Researcher: The target is an iron chaperone from Rhodobacterales: MSPKPTDIDSYIAAAPAHMRGALSDLRAALHADLAARGVAVDEVISYAMPGLRLPGRGPVVAGFAAWVRHCSFYPHSGGVIPLFADRIGARGHTKSALHFTPEDPIPSDLLHDMLTARLAEAGAI

The starting nanobody is: QVKLEESGGGLVQAGGSLRLSCAASGSIDSITIVGWFRQAPGKEREFVADINLGLGITYYADSVKGRFTIYRDNYKNTVYLQMNSLKPEDTAVYYCNAKDYMDESDYWGQGTQVTVSS

In silico complex, binder last:
Amino acid sequence: MSPKPTDIDSYIAAAPAHMRGALSDLRAALHADLAARGVAVDEVISYAMPGLRLPGRGPVVAGFAAWVRHCSFYPHSGGVIPLFADRIGARGHTKSALHFTPEDPIPSDLLHDMLTARLAEAGAI
Amino acid sequence: QVKLEESGGGLVQAGGSLRLSCAASGSIDSITIVGWFRQAPGKEREFVADINLGLGITYYADSVKGRFTIYRDNYKNTVYLQMNSLKPEDTAVYYCNAKDYMDESDYWGQGTQVTVSS
Repeated sequence: MSPKPTDIDSYIAAAPAHMRGALSDLRAALHADLAARGVAVDEVISYAMPGLRLPGRGPVVAGFAAWVRHCSFYPHSGGVIPLFADRIGARGHTKSALHFTPEDPIPSDLLHDMLTARLAEAGAI
Repeated sequence: QVKLEESGGGLVQAGGSLRLSCAASGSIDSITIVGWFRQAPGKEREFVADINLGLGITYYADSVKGRFTIYRDNYKNTVYLQMNSLKPEDTAVYYCNAKDYMDESDYWGQGTQVTVSS
């Protein structure tokens, strides 16, 4: 019986070994992008999933997870991913989740633009 | 919206086995945890077991550890609870519960009765 993860470090450590790098890279890319904009966030585990939450009990604006066959990025909105259908290509997705793998990471310019849309929606920019 | 459909309950003699099923449908792409709770008459609903659908980590209440096994079917969006060595104190209505990251909500099934006779 494994303990339930309580922070993003422990979540990534519990993920399949081959996905840990992809999750860590996305985590770092999110922080780098948000820091460059001057947007502060807190790391959380919300409903068993890593998230970045705006301070002052603000909304979650980005999240990610490992699944059986892929990782997912969540802009935490059903309105963001549909705006980028032409740039997502053949990647698996729903209105609220964009799939990625260690072999096919989310491009940094796409990630930046999805974050822009979510941050604007949340009133942070 | 998430719908949960339980099945597999019934009457069984002590020492017997049952397998409960929880099939999820609807907007399930952000369901992170699926689990089972139970409620006996006159008692509060109590945790039985759950599974993290992404990580595969399972957790059990002490009262069922070693007798019950929770697992998922990767092809059917279904979580199972195998209940072995059943005891009269396992008699309860068993409820499936799913946690949804995007909705920040819990979803519940209607419940399935398990009755263990001595």

Modeller: All structures and changes in binding discussed here are computed predictions, unconfirmed by measurement.

Researcher: Estimate whether mutating the binder with G54D and Y59F improves, impairs, or maintains binding.

Modeller: It likely impairs binding severely, so the parent stays. In CDR2, G54 only grazes target A66, W67 and V68, while Y59 rests against target M1 and K4. The variant has no reliable pose. Aspartate may put a charge against a largely nonpolar patch, but its effect cannot be separated from losing the tyrosine hydroxyl.

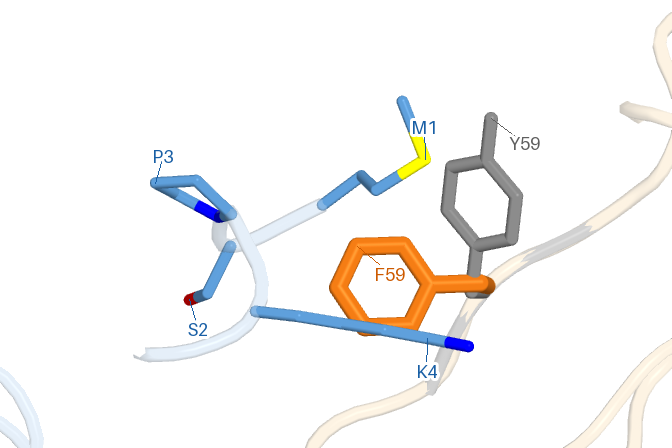
Y59F laid onto the parent's pose, with the old side chain gray, the new one orange and target M1, S2, P3 and K4 blue. In every panel, a dashed line is a polar contact in that particular model; the discussion ignores those that don't recur across predictions.

Researcher: Can you tell me whether D50F with S105F damages the interface?

Modeller: Yes, binding likely suffers greatly, and both are dropped. Binder D50 forms a salt bridge with target K4, which phenylalanine cannot do, and S105 just brushes target Y47. Losing the charge pair is a plausible cause, though no dependable pose emerges.

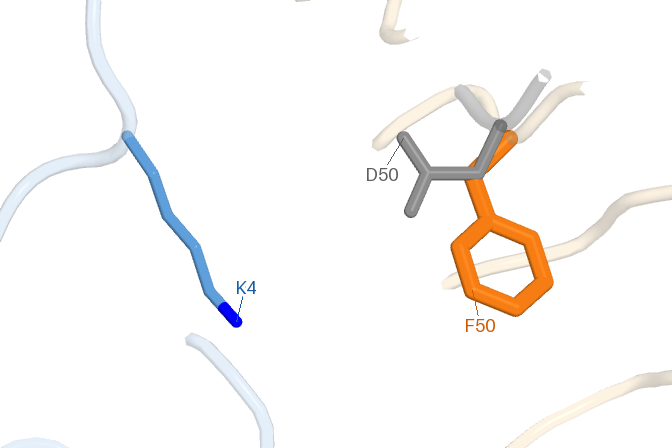
D50F beside target K4.

Researcher: Explain briefly how G54W changes binding.

Modeller: It sharply erodes predicted binding and is discarded. The variant cannot be placed with confidence, but the large indole probably does not fit where glycine sits beside target A66 and W67.

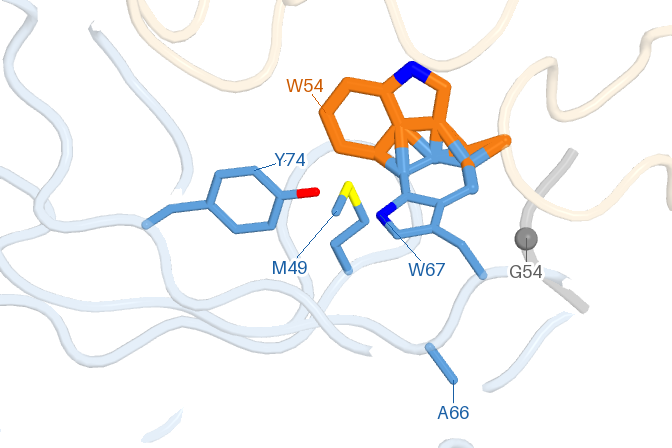
G54W with target M49, A66, W67 and Y74.

Researcher: Predict the effect of S30P and Y101F on complex formation.

Modeller: It is predicted to be favoured, and this variant becomes the parent. In CDR3, F101 keeps the tyrosine's packing against target S46, M49, Y74 and H76. It loses a hydrogen bond to the target's P50 backbone, but reaches target G63 and bonds to H76 through its own backbone, while binder E104 leaves H76. This site may prefer a less polar ring. Position 30 makes no steady contact either way, yet proline could stiffen CDR1, so neither mutation earns sole credit.

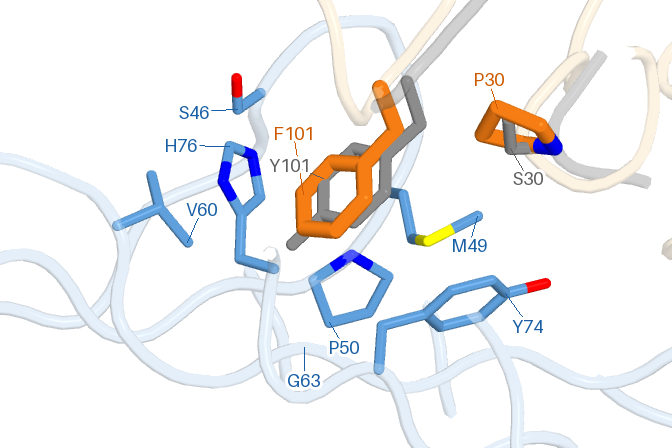
Y101F and S30P, with target residues including M49, P50, G63, Y74 and H76.

Researcher: Is G54N with F101Y harmful or helpful to the complex?

Modeller: Very harmful, by prediction, so the parent stands. N54 hydrogen-bonds to target Y11 and lies against M49 and W67, where glycine made little contact. Binder Y101 regains its bond to the target's P50 backbone. These contacts look favourable and do not explain the loss.

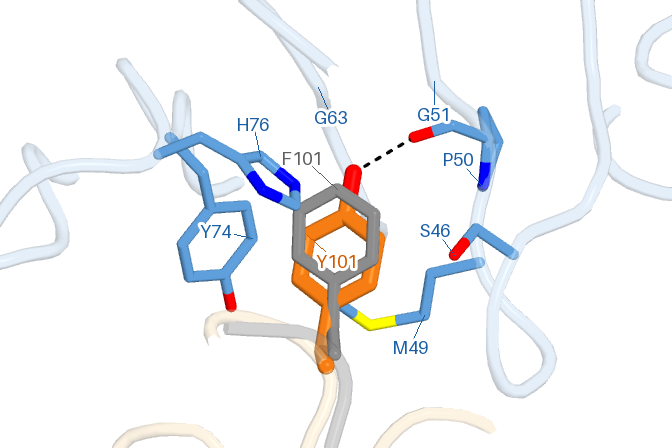
F101Y among target S46, M49, P50, Y74 and H76.

Researcher: Estimate how binding responds to N52A, I57G and M102L.

Modeller: It likely improves, and all three carry forward. The pose shifts: A52 now meets target K4, G57 gives up isoleucine's packing on target S2, and binder T58 gains contact with target M1 and a backbone-to-backbone hydrogen bond with S2. L102 keeps methionine's partners, target H76, S77 and S96. Some contacts go, including binder F101's backbone bond. Smaller side chains may let CDR2 settle against the target's N-terminus, though no mutation is isolated.

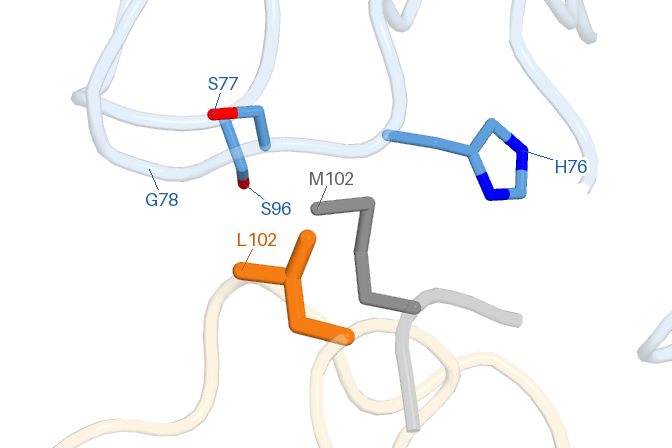
M102L with target H76, S77, G78 and S96.

Researcher: Do D29E, T58P and F101Y damage the interface?

Modeller: Yes, binding likely suffers badly, and none is kept. E29 retains the hydrogen bonds to target T94 and S96, and binder Y101 adds bonds to S96. P58, however, loses the backbone bond to target S2, perhaps because proline has no amide hydrogen. Burying the tyrosine hydroxyl could also carry a cost.

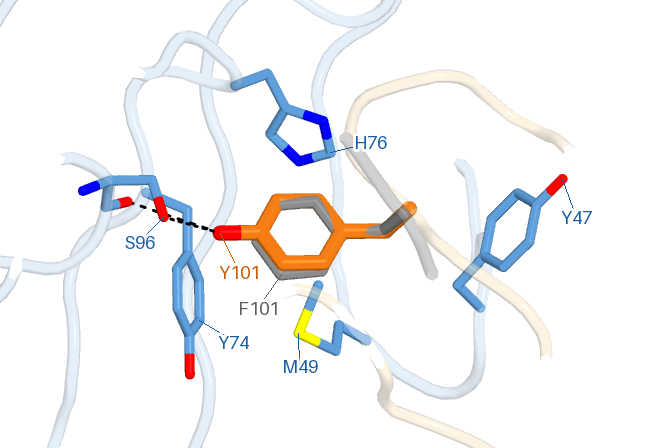
F101Y with target Y47, M49, Y74, H76 and S96.

Researcher: How does G54N alone change binding?

Modeller: It boosts predicted binding and joins the parent. Where glycine only skims the surface, asparagine hydrogen-bonds to target Y11 and the A48 backbone and nestles against Y11, A65 and W67. Binder L55 also gains contact with target A66. A compact, neutral amide seems to fill this space while satisfying its polar groups. That casts suspicion on F101Y in the earlier pairing, although the parent has since changed.

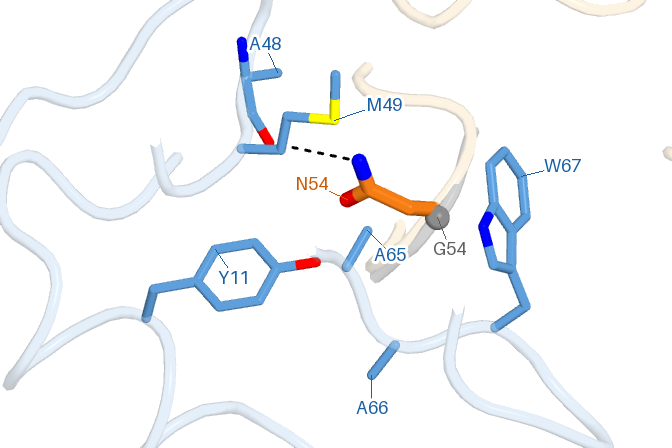
G54N with target Y11, A48, A65, A66 and W67.

Researcher: Predict what D29F and I33N do to complex formation.

Modeller: It is predicted to be strongly disfavoured, leaving the parent unchanged. In CDR1, D29 hydrogen-bonds to target T94 and S96, and I33 leans on target Y47 and A48. There is no trustworthy new pose, but making the polar contact oily and the oily one polar could spoil both.

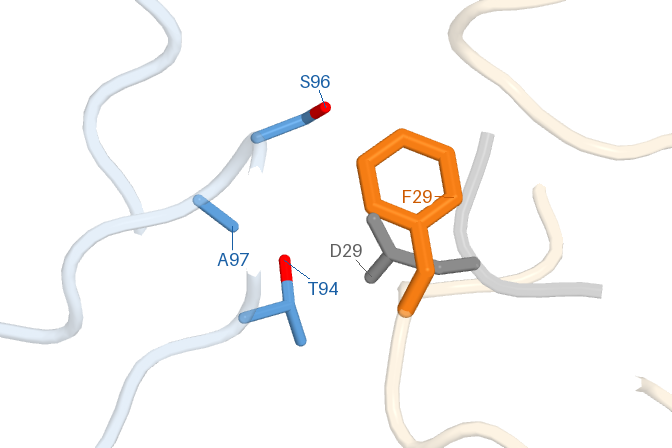
D29F near target T94, S96 and A97.

Researcher: Are L55F, G57D and T58V together harmful or helpful?

Modeller: They are expected to be very harmful and are set aside. Binder L55 occupies a hydrophobic patch formed by target Y11, A14, A15 and A66, which phenylalanine may overfill. The other mutations could disturb the backbone pairing with target S2. The variant's pose is too uncertain to tell.

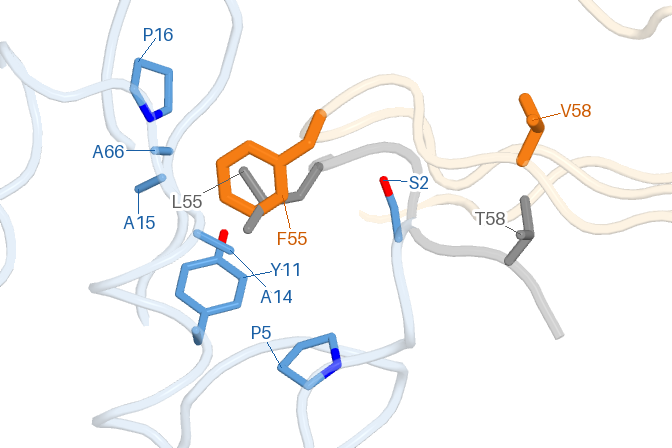
L55F and T58V with target S2, Y11, A14, A15 and A66.

Researcher: Estimate the effect of L55T, G56L and L102S on binding.

Modeller: They likely impair it greatly, so the parent remains. Threonine and serine offer less nonpolar surface than the leucines that cover the target's Y11 patch and its H76, S77 and S96. L56 adds bulk where glycine hardly meets target M1 and S2. Without a settled pose, any of these could be responsible.

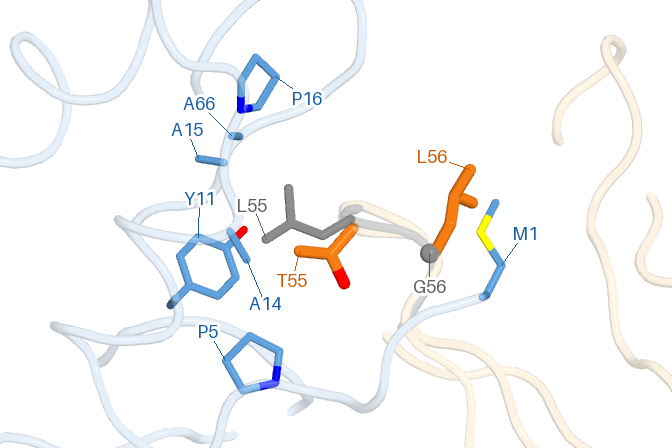
L55T and G56L laid onto the parent's pose, with target M1, Y11, A14, A15 and A66.

Researcher: Would L53Y, L55V and F101Q damage the interface?

Modeller: Yes, binding likely suffers heavily, with no reliable pose, and they are dropped. Tyrosine enlarges the residue against target W67, and valine shortens the reach toward target Y11. Glutamine removes the ring lying among target Y47, M49, Y74 and H76. Poorer hydrophobic fit is a reasonable inference.

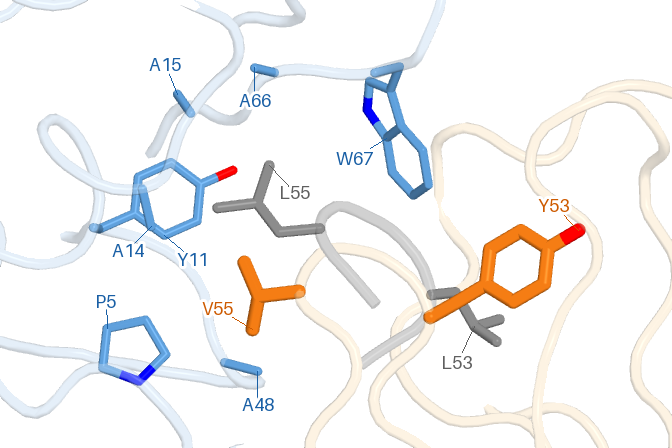
L55V and L53Y with target Y11, A14, A15, A66 and W67.

Researcher: Explain briefly how D29T, N54F and L55S change binding.

Modeller: They erode predicted binding steeply and are not retained. The pose is unresolved, but F54 cannot make asparagine's side-chain hydrogen bonds and may crowd the site, as suspected for tryptophan. S55 sheds hydrophobic surface, and T29 may fall short of target T94 and S96.

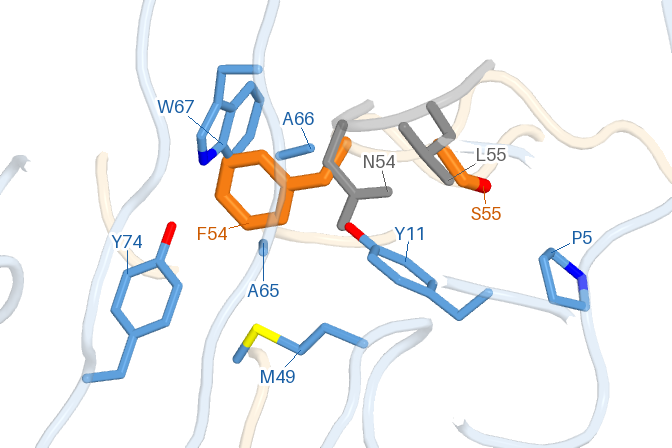
N54F and L55S laid onto the parent's pose, with target Y11, M49, A65, A66 and W67.

Researcher: Predict the outcome of N54S, K99F and F101Y for complex formation.

Modeller: It is predicted to be heavily disfavoured, so the parent holds. Serine may be too short to bridge target Y11 and A48. F99 replaces a flexible lysine lying against target Y47, and Y101 restores the suspect hydroxyl. No credible pose helps to separate these effects.

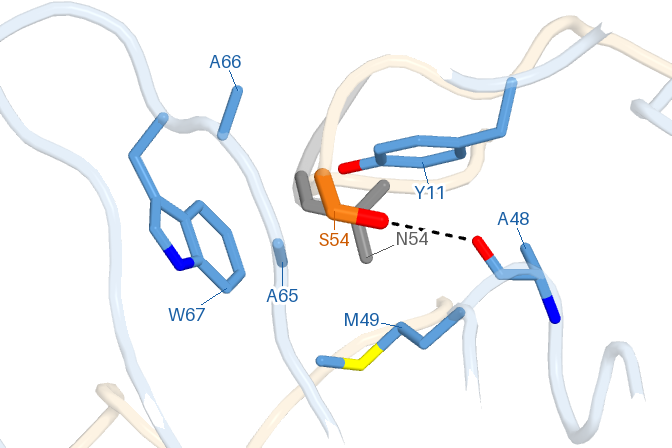
N54S with target Y11, A48, A65 and W67.

Researcher: Is combining L55V, G57P and D100Q harmful or helpful?

Modeller: Very harmful in the prediction, and none carries forward. Valine may underfill the target's Y11 patch, while proline restricts the backbone beside target S2, P3 and K4. Binder D100 scarcely reaches target Y47, so its contacts offer little explanation, and the new pose is uncertain.

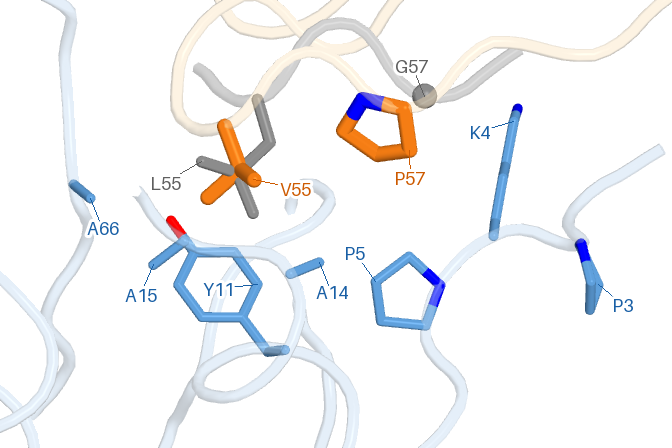
L55V and G57P with target P3, K4, Y11, A14 and A15.

Researcher: Estimate whether D29S with T58I improves, impairs, or maintains binding.

Modeller: It likely impairs binding severely, and both are discarded. Serine lacks aspartate's charge and reach toward target T94 and S96, and the bulkier isoleucine may upset the fit against target M1 and S2. With no dependable pose, both remain inferences.

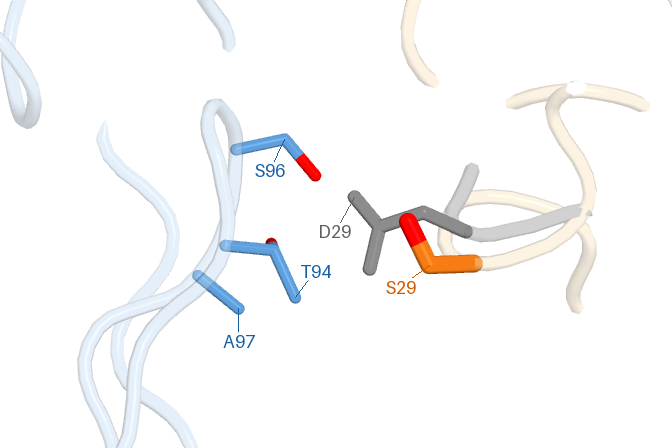
D29S laid onto the parent's pose, with target T94, S96 and A97.

Researcher: Which design is best overall?

Modeller: The one carrying S30P, N52A, G54N, I57G, Y101F and M102L, which is predicted to bind far better than the start: QVKLEESGGGLVQAGGSLRLSCAASGSIDPITIVGWFRQAPGKEREFVADIALNLGGTYYADSVKGRFTIYRDNYKNTVYLQMNSLKPEDTAVYYCNAKDFLDESDYWGQGTQVTVSS

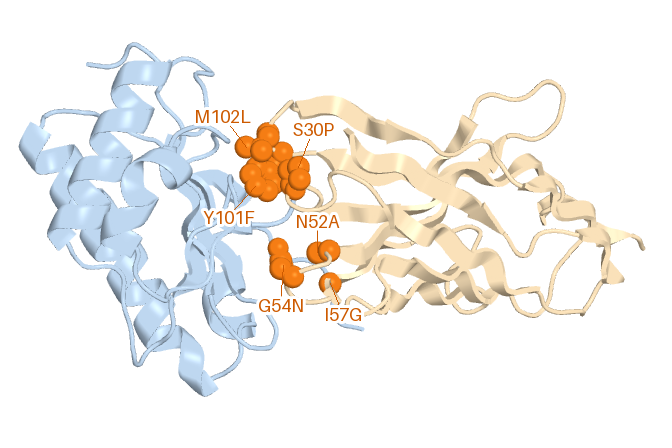
The final complex, with the target pale blue, the binder pale orange and side chains that differ from the start as orange spheres.

Researcher: What does this target want from a binder?

Modeller: In CDR2, the predictions favour asparagine at 54, bridging target Y11 and A48, the only gain traced to a single mutation. Leucines flank it, L53 against target W67 and L55 on the target's Y11 patch. They also favour D50 paired with target K4, small residues at 52 and 57, and T58 bonding backbone to backbone with target S2.

In CDR1, they favour D29 for hydrogen bonds to target T94 and S96, with T32 bonding to the target's Y47 backbone and nonpolar I33 beside it. In CDR3, they favour hydrophobic F101 and L102 around target H76, with K99 and E104 against target Y47.

The clearest thing to avoid is tryptophan at binder position 54. The predictions also discourage replacing D29, D50 or L55, putting proline at 57 or 58, and restoring tyrosine at 101, though those warnings rest on combined mutations.